# Reading a Binder Interface on Cupin

The target is Cupin, from Streptomyces.

Target sequence: MRGGQYDGKQGGSFAAGVSAQSAGARSLCLHQVTLPPGSRGRPHLHAGHESAILVVRGSVEVWHGEKLDEHTVLKSGDYLYIPPDTPHVPVNTGAVDMVAVVARTDPDEQEGVRLIDPPQWLMDRIGSLREAARG

Starting binder sequence: SRRRRQARELREAMNRIAAEVLRRNGRDEGPERLFQVSPTKGGFFLVMKPSRVPPRLAAEIFAQAAAVARRARRQ

The two are predicted to dock like this:
């Protein structure tokens, strides 16, 4: 399903743009991801791969860092760079879809996804939000 | 730590450039920050918020901030 539309292992609806499957990309992908209002992804990291993200619609909160205790809010037009192996989880507490463009040094996009066990305080804070559909 | 100090210095340098460009263009920006930098084992988690300023000023800010950040990392 990574050549078209698919649900990511980390949660969220992905639409393939540029990847190994769609374009023969050798080193990267460029996809669109949607996170519905009132939902969250799963805490995760991308083993060995870096990501660059541009939010194109809506907003998203991101907890990140080795303890997932760093926080930021991104709005339409904002950029995020995530180094390899960096824990994070996106959360959409807004009333509309969050849509972002994601570039990652994983031409298959999903191969490096590693789910992680979050600290309990984070799950107490966001765990009741609907988990976005996942593959 | 050294990584934490580097992240703080980079964040401060980039936001100082933003404040300077905005002030020169008649904007008195409050405490909001256009750049956030957090240390990680693989580098720096970086947030860039051009949505907080007019687009033409964002382009100027980011070009100047990138040049300063590049020089700071090379030292």
């Amino acid at each position: 399903m990574r050549g078209g539309q698919y649900d990511g292992k980390q949660g969220g609806s992905f639409a393939a743009g540029v990847s190994a499957q769609s374009a023969g990309a050798r080193s990267l992908c460029l996809h669109q991801v949607t996170l519905p209002p009132g939902s969250r992804g799963r805490p995760h990291l991308h083993a060995g791969h870096e990501s660059a993200i541009l939010v194109v619609r809506g907003s998203v909160e991101v907890w990140h860092g080795e303890k997932l205790d760093e926080h930021t809010v991104l709005k339409s037009g904002d950029y995020l760079y995530i180094p390899p192996d960096t824990p994070h989880v996106p959360v959409n507490t807004g009333a509309v879809d969050m849509v972002a463009v994601v570039a990652r040094t994983d031409p298959d996009e999903q191969e490096g996804v590693r789910l992680i066990d979050p600290p309990q305080w984070l799950m107490d804070r966001i765990g009741s939000l609907r988990e976005a559909a996942r593959g | 730590s050294r990584r934490r100090r580097q992240a703080r210095e980079l964040r401060e340098a980039m936001n100082r450039i933003a404040a300077e460009v905005l002030r020169r263009n008649g904007r008195d920006e409050g405490p909001e920050r256009l750049f956030q930098v957090s240390p990680t084992k693989g580098g720096f988690f970086l947030v860039m918020k051009p949505s907080r300023v007019p687009p033409r000023l964002a382009a100027e800010i980011f070009a100047q901030a990138a040049a300063v950040a590049r020089r700071a990392r090379r030292q």

All structures and binding effects described here are computed, not measured.

## The Gly43 turn and the central strand

Q: The starting design is the current lead. In its loop before the second strand, the binder's Gly43 only grazes the target's Pro83. What is the expected affinity change for the Gly43Val variant?

A: A decrease, by prediction, so the current lead stays. Val43 rests against the target's Tyr81 and Pro83, and the binder's Arg52 and Ser51 gain contacts with Lys75 and Gly77. Lys41, however, loses its contact with Glu66. Added contact does not pay here, perhaps because valine gives up glycine's small size and flexibility.

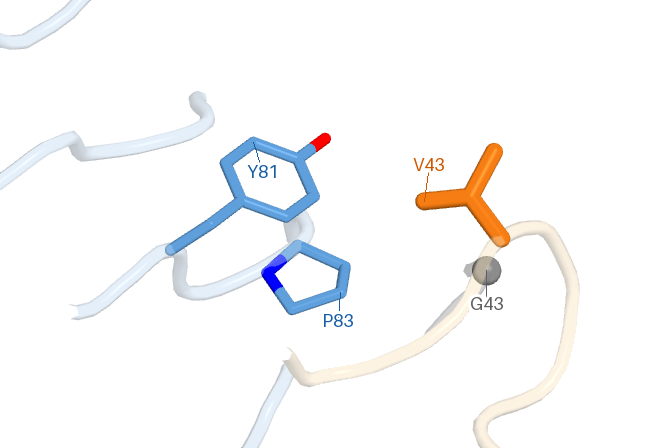
Gly43Val beside the target's Tyr81 and Pro83, with the old side chain gray, the new one orange and the target's residues blue. The close-ups each come from a single predicted structure, whose polar contacts are dashed; the text follows the consensus of the predictions, so the two can differ.

Q: The next step joins Ser38Arg + Met48Phe + Arg73Ala. Ser38 lies lightly near the target's His64 and Glu70; Met48, on the second strand, touches Tyr79 and shares a backbone hydrogen bond with it; Arg73 has no steady contact. True or false: this set is predicted to strengthen binding to the target.

A: False; predicted binding gets much weaker, and the current lead stays. Yet Arg38 forms a salt bridge with the target's Glu70, Phe48 keeps both of Met48's contacts, and Ala73 touches nothing steadily. The contacts do not explain the loss, and the three mutations cannot be separated.

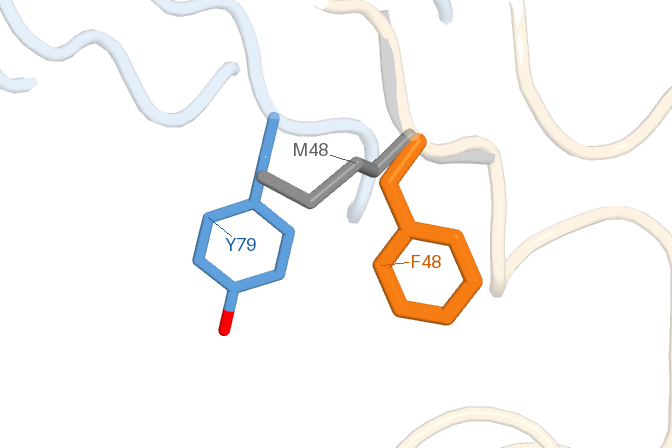
Met48Phe and the target's Tyr79.

Q: This step combines Val47Ala + Lys49Arg + Ser51Val. Val47 sits against the target's Thr72 and Leu74, Lys49 lies along Asp78, and Ser51 is only lightly in touch with Ser76, Gly77 and Asp78. Is the combination tolerated without loss of predicted affinity?

A: No, much affinity is lost in the prediction, and the current lead is unchanged. Arg49 gains a salt bridge with the target's Asp78, and Val51 meets Gly77, but Ala47 keeps only faint contacts. The smaller hydrophobic surface at 47 may contribute, though no single mutation is isolated.

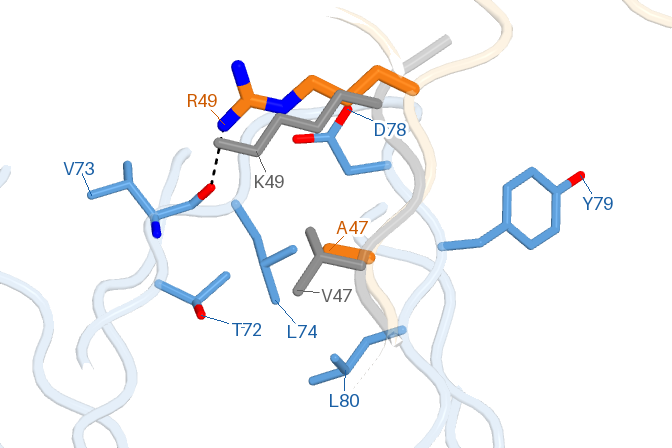
Val47Ala and Lys49Arg, with the target's Thr72, Val73, Leu74, Asp78, Tyr79 and Leu80.

Q: Now take Gln36Ile + Gly43Leu + Met48Phe. Gln36, on the first strand, is lightly near the target's Thr72; Gly43 grazes Pro83; Met48 has its side-chain and backbone contacts with Tyr79. Which direction does predicted binding move?

A: Downward, and the current lead stays. Leu43 reaches the target's Tyr81 and Pro83, while Ile36 adds little. Phe48 keeps the backbone bond to Tyr79 but loses the side-chain contact, a possible part of the cost, although the mutations arrive together.

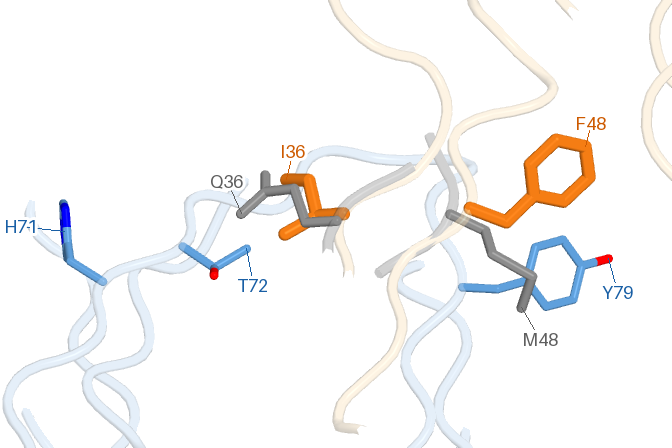
Met48Phe and Gln36Ile near the target's His71, Thr72 and Tyr79.

Q: The next set is Gly42Phe + Gly43Trp + Leu46Arg. Gly42 has no steady contact, Gly43 grazes the target's Pro83, and Leu46 pairs backbone to backbone with Tyr81. Tag the variant's predicted binding with one of: better, worse, tie.

A: Worse, by a wide margin in the prediction; the current lead stays. The modelling gives no reliable placement, so the new contacts are unknown. Two large aromatics replacing glycines, plus a charge replacing a hydrophobic residue, could each be disruptive, but their shares are unresolved.

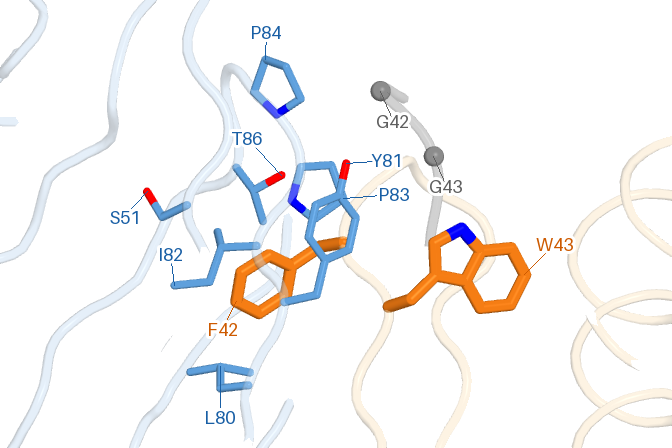
Gly42Phe and Gly43Trp, laid onto the earlier design's pose, near the target's Tyr81, Ile82 and Pro83.

## Along the strand and into the next loop

Q: Phe44, at the beginning of the binder's second strand, lies lightly near the target's Tyr81 and Pro83. What is the expected affinity change for the Phe44Leu variant?

A: An increase, so Leu44 joins the current lead. The new side chain has the same light contacts as the old one, and the binder's Thr40 even loses its contact with Pro83. Nothing in the contacts accounts for the predicted gain.

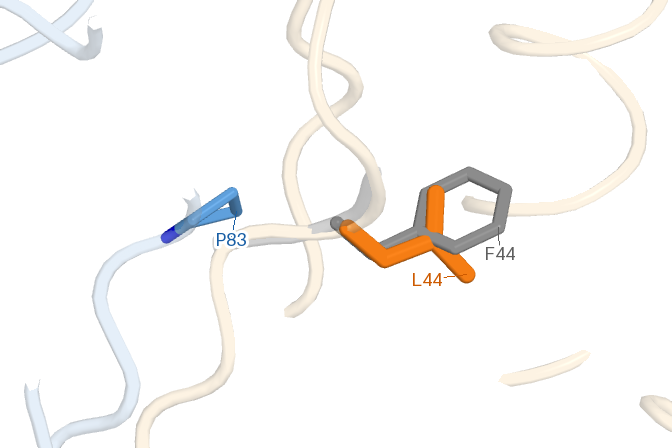
Phe44Leu and the target's Pro83.

Q: This step brings Ser38Asn + Met48Ser + Lys49Gly. Ser38 is lightly near the target's His64 and Glu70, Met48 holds Tyr79 through side chain and backbone, and Lys49 lies along Asp78 while its side chain hydrogen-bonds to the backbone of Val73. True or false: the set is predicted to strengthen binding.

A: False; predicted binding gets much weaker, and the current lead stays. No trustworthy placement emerges, so new contacts cannot be read. Glycine does remove the positive charge facing Asp78, and serine the hydrophobic side chain at 48; either may matter.

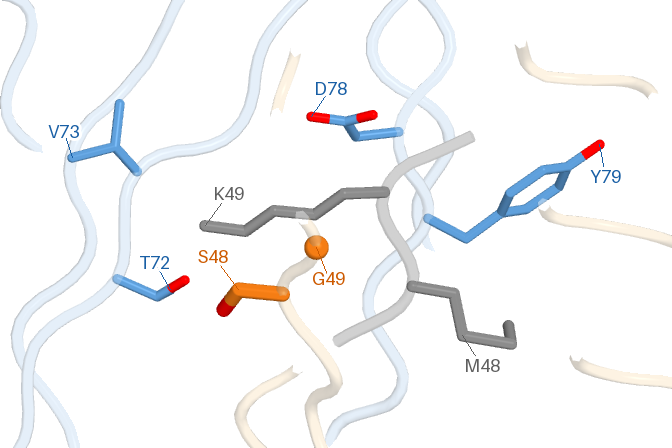
Lys49Gly and Met48Ser, laid onto the earlier design's pose, near the target's Thr72, Val73, Asp78 and Tyr79.

Q: In the loop after the second strand, the binder's Ser51 hydrogen-bonds to the target's Asp78 through both its backbone and its side chain. Is Ser51Gln tolerated without loss of predicted affinity?

A: No, affinity is lost in the prediction, and the current lead stays. Gln51 touches Gly77 instead of bonding to Asp78. Nearby, Thr40 gains Pro83 and Val47 gains Leu74, but Phe45 loses Pro83, Lys49 its bond to Val73's backbone, and Pro50 its contact with Gly77. The longer side chain may simply fit this loop less well.

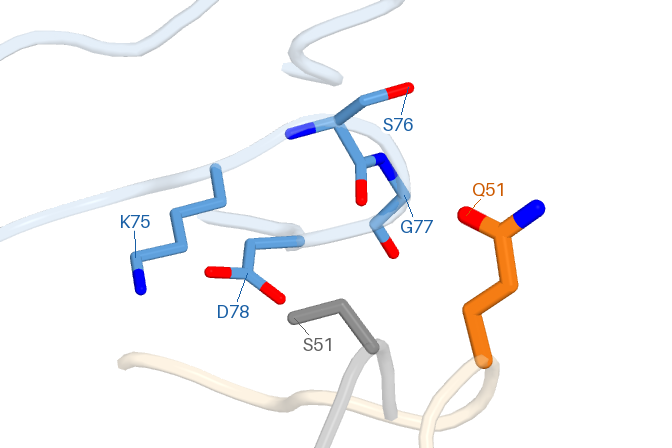
Ser51Gln among the target's Lys75, Ser76, Gly77 and Asp78.

Q: Consider Lys41His + Gly43Met + Met48Val. Lys41 rests against the target's Glu66, Gly43 grazes Pro83, and Met48 contacts Tyr79 with side chain and backbone. Which direction does predicted binding move?

A: Sharply downward, leaving the current lead as it was. The model offers no dependable placement, so the contacts cannot say why. Histidine usually carries less positive charge than lysine, which may suit Glu66 less, but the mutations are not tested apart.

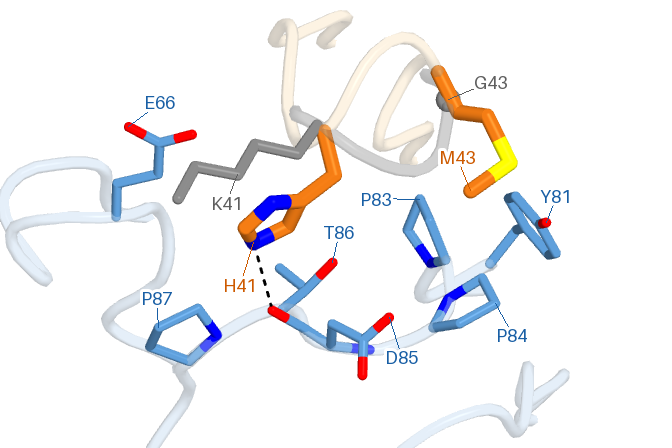
Lys41His and Gly43Met near the target's Glu66, Tyr81 and Pro83.

## The hydrophobic center and its charged rim

Q: The next step is Leu44Phe + Phe45Trp + Ala66Val. Leu44 is lightly near the target's Tyr81 and Pro83; Phe45 covers His64, Leu80, Ile82 and Pro83; Ala66, on the second helix, has no steady contact. Tag the variant's predicted binding: better, worse or tie.

A: Better, by prediction, and all three mutations enter the current lead, returning position 44 to Phe. Trp45 spreads over the target's Val62, His64, Leu80, Ile82, Thr86 and His88 and hydrogen-bonds to His64, while Val66 meets Tyr81. Some contacts at Gln36, Pro50 and Ser51 disappear. Larger hydrophobic side chains at 45 and 66 plausibly help, but the credit is shared.

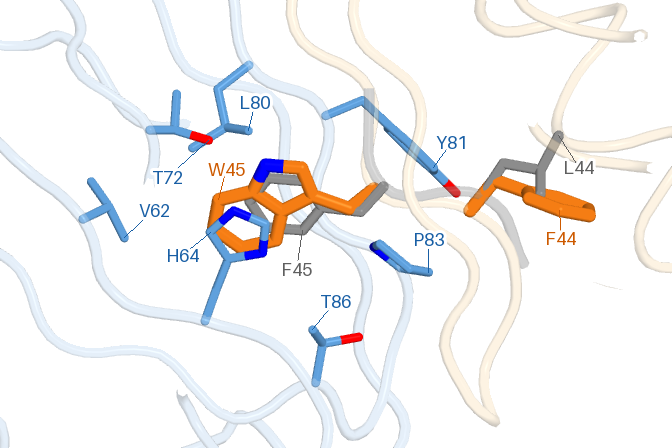
Phe45Trp and Leu44Phe among the target's Val62, His64, Thr72, Leu80, Tyr81, Pro83 and Thr86.

Q: Glu32Val + Ser38Thr + Ser51Gly come next. Glu32 and Ser51 have no steady target contact in the current lead, and Ser38 is only lightly near the target's His64 and Glu70. What is the expected affinity change?

A: An increase, and all three mutations are carried forward. Thr38 now sits firmly against the target's His64 and Glu70, whereas Val32 and Gly51 still touch nothing steadily. Threonine's extra methyl group may help, but the other two mutations could also contribute.

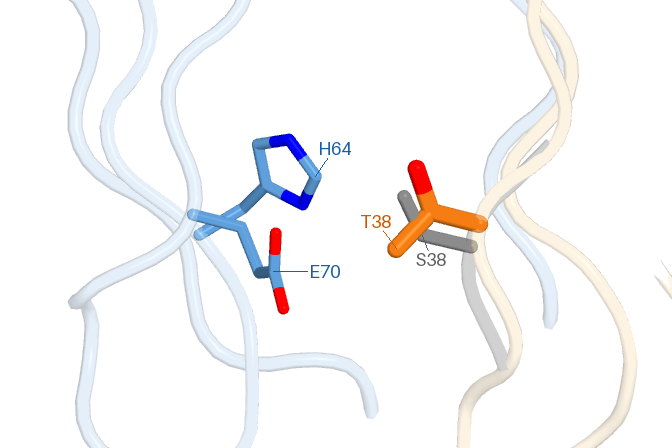
Ser38Thr and the target's His64 and Glu70.

Q: This step joins Leu46Glu + Lys49Glu + Arg70Ala. Leu46 covers the target's Tyr81 and pairs with its backbone; Lys49 makes a salt bridge with Asp78 and hydrogen-bonds to Val73's backbone; Arg70, on the second helix, touches Tyr81 and makes a salt bridge with Glu50. True or false: the set is predicted to strengthen binding.

A: False; predicted binding gets much weaker, and the current lead stays. Glu46 retains only the backbone pairing, Glu49 puts a negative charge beside Asp78, and Ala70 makes no steady contact. The binder's Phe62 also loses Tyr79, Leu80 and Tyr81, while Trp45 gains Thr72. Lost charge pairing is a likely factor, but not an isolated one.

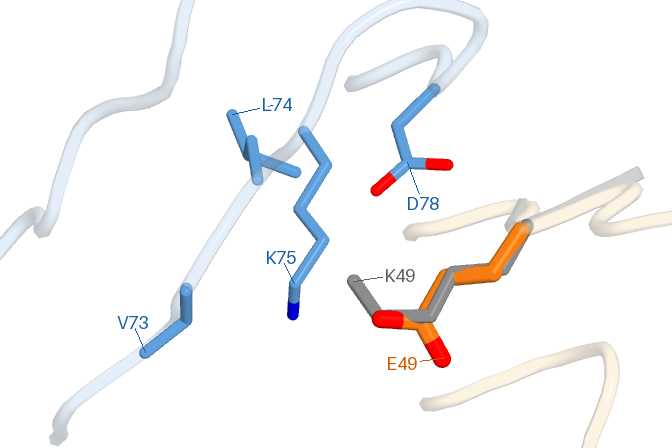
Lys49Glu near the target's Val73, Leu74, Lys75 and Asp78.

## The second helix and its neighbors

Q: Val66, on the binder's second helix, rests against the target's Tyr81. Is Val66Tyr tolerated without loss of predicted affinity?

A: No, the predicted loss is large, and the current lead stays. Tyr66 has no steady target contact. Phe62 loses Leu80 and Tyr81, and Arg70 loses its salt bridge with Glu50; Trp45's new contact with Thr72 does not compensate. Tyrosine may be too bulky for this spot.

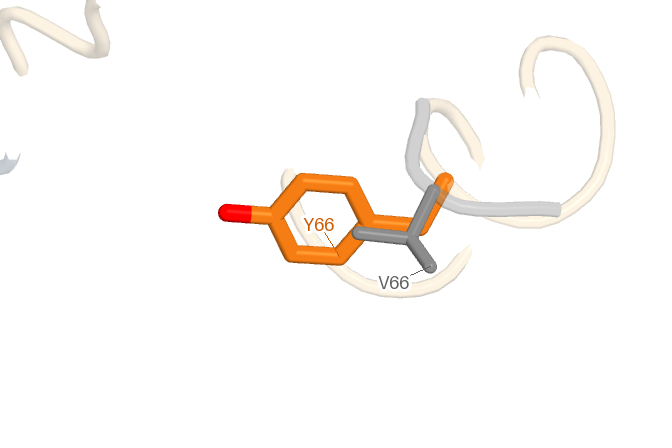
Val66Tyr, with the old binder laid onto the new pose and no target residue close enough to be drawn.

Q: The same Val66, still touching the target's Tyr81, is now shortened. Which direction does predicted binding move with Val66Ala?

A: Far downward, so the current lead keeps valine. Ala66 makes no steady contact, and the neighboring changes match those seen with tyrosine: Phe62 loses Leu80 and Tyr81, Arg70 loses Glu50, and Trp45 gains Thr72. Alanine probably offers too little hydrophobic surface.

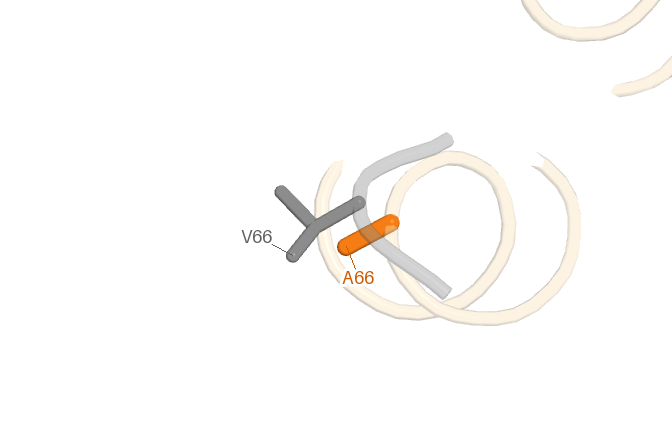
Val66Ala, with the old binder laid onto the new pose and no target residue close enough to be drawn.

Q: Take Met48Leu + Pro50Phe + Phe62Ala. Met48 has its side-chain and backbone contacts with the target's Tyr79, Pro50 touches Gly77, and Phe62 covers Tyr79, Leu80 and Tyr81. Tag the predicted binding: better, worse or tie.

A: Worse, by a large predicted margin; the current lead stays. Leu48 keeps Met48's contacts, and Phe50 gains Tyr79 and a backbone hydrogen bond to Asp78. Ala62 touches nothing steadily, while Val66 and Arg70 lose their contacts too. Losing the aromatic surface at 62 is a reasonable suspect, not a proven cause.

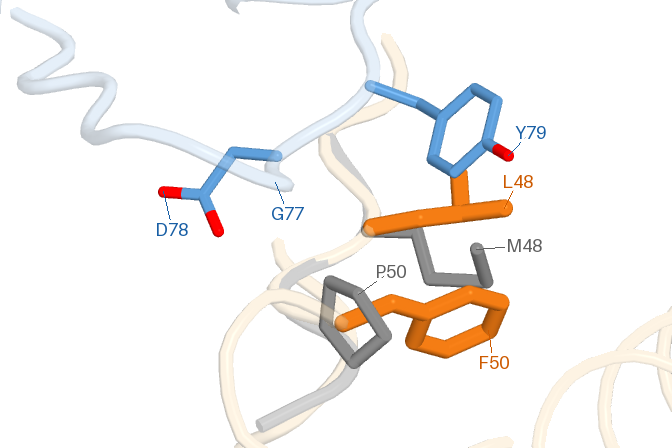
Pro50Phe and Met48Leu near the target's Gly77, Asp78 and Tyr79.

Q: Arg4Lys + Thr38Asn + Met48Val form the next set. Arg4, on the first helix, makes a salt bridge with the target's Glu70; Thr38 rests on His64 and Glu70; Met48 holds Tyr79. What is the expected affinity change?

A: A large decrease, and the current lead stays. Lys4 has no steady contact, although Asn38 touches His64 and hydrogen-bonds to Glu70, and Val48 keeps Met48's contacts. Phe62 also loses Tyr79 and Leu80. The missing salt bridge at 4 may contribute, but the mutations come as a group.

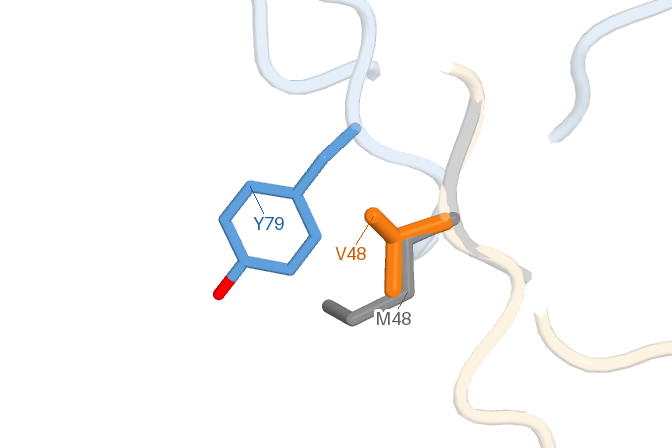
Met48Val and the target's Tyr79.

The best design overall is therefore the lead that emerges from the Glu32Val + Ser38Thr + Ser51Gly step. It is predicted to bind far better than the start, from which it differs by those three mutations plus Phe45Trp and Ala66Val.

Final binder sequence: SRRRRQARELREAMNRIAAEVLRRNGRDEGPVRLFQVTPTKGGFWLVMKPGRVPPRLAAEIFAQAVAVARRARRQ

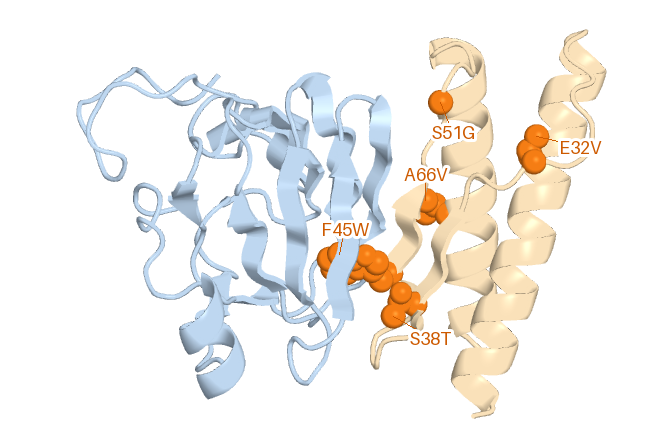
The whole final complex, target pale blue and binder pale orange, with the side chains that differ from the start as orange spheres.

## What this target wants from a binder

The predictions favor a hydrophobic center ringed by positive charge. At the center, the binder's Trp45 covers the target's Val62, His64, Leu80 and Ile82, while Phe62 and Val66 cover the stretch around Tyr81. Position 66 gives the clearest lesson: changed alone, valine loses badly to both alanine and tyrosine, so a mid-sized hydrophobic residue is favored.

Around the rim, the target's Glu50, Glu66, Glu70 and Asp78 face the binder's Arg70, Lys41, Arg4 and Lys49. Keeping these positive is sensible, and acidic residues are best avoided there, though the evidence comes from grouped mutations. An added charge is no guarantee: Arg38 gains a salt bridge in a set that fares far worse.

On the second strand, the predictions favor keeping Leu46, Val47 and Met48. Every replacement tried there sits in a losing set, but none is tested alone. Position 44 stays open, since leucine helps alone early on and phenylalanine returns within a better set.

In the loops, small residues look safest. Gly43 loses to valine on its own, and larger residues there appear only in losing sets. At 51, glutamine alone is worse, while glycine belongs to a winning set. At 38, threonine is the best-supported choice, again with shared credit. Above all, more contacts do not reliably mean stronger predicted binding.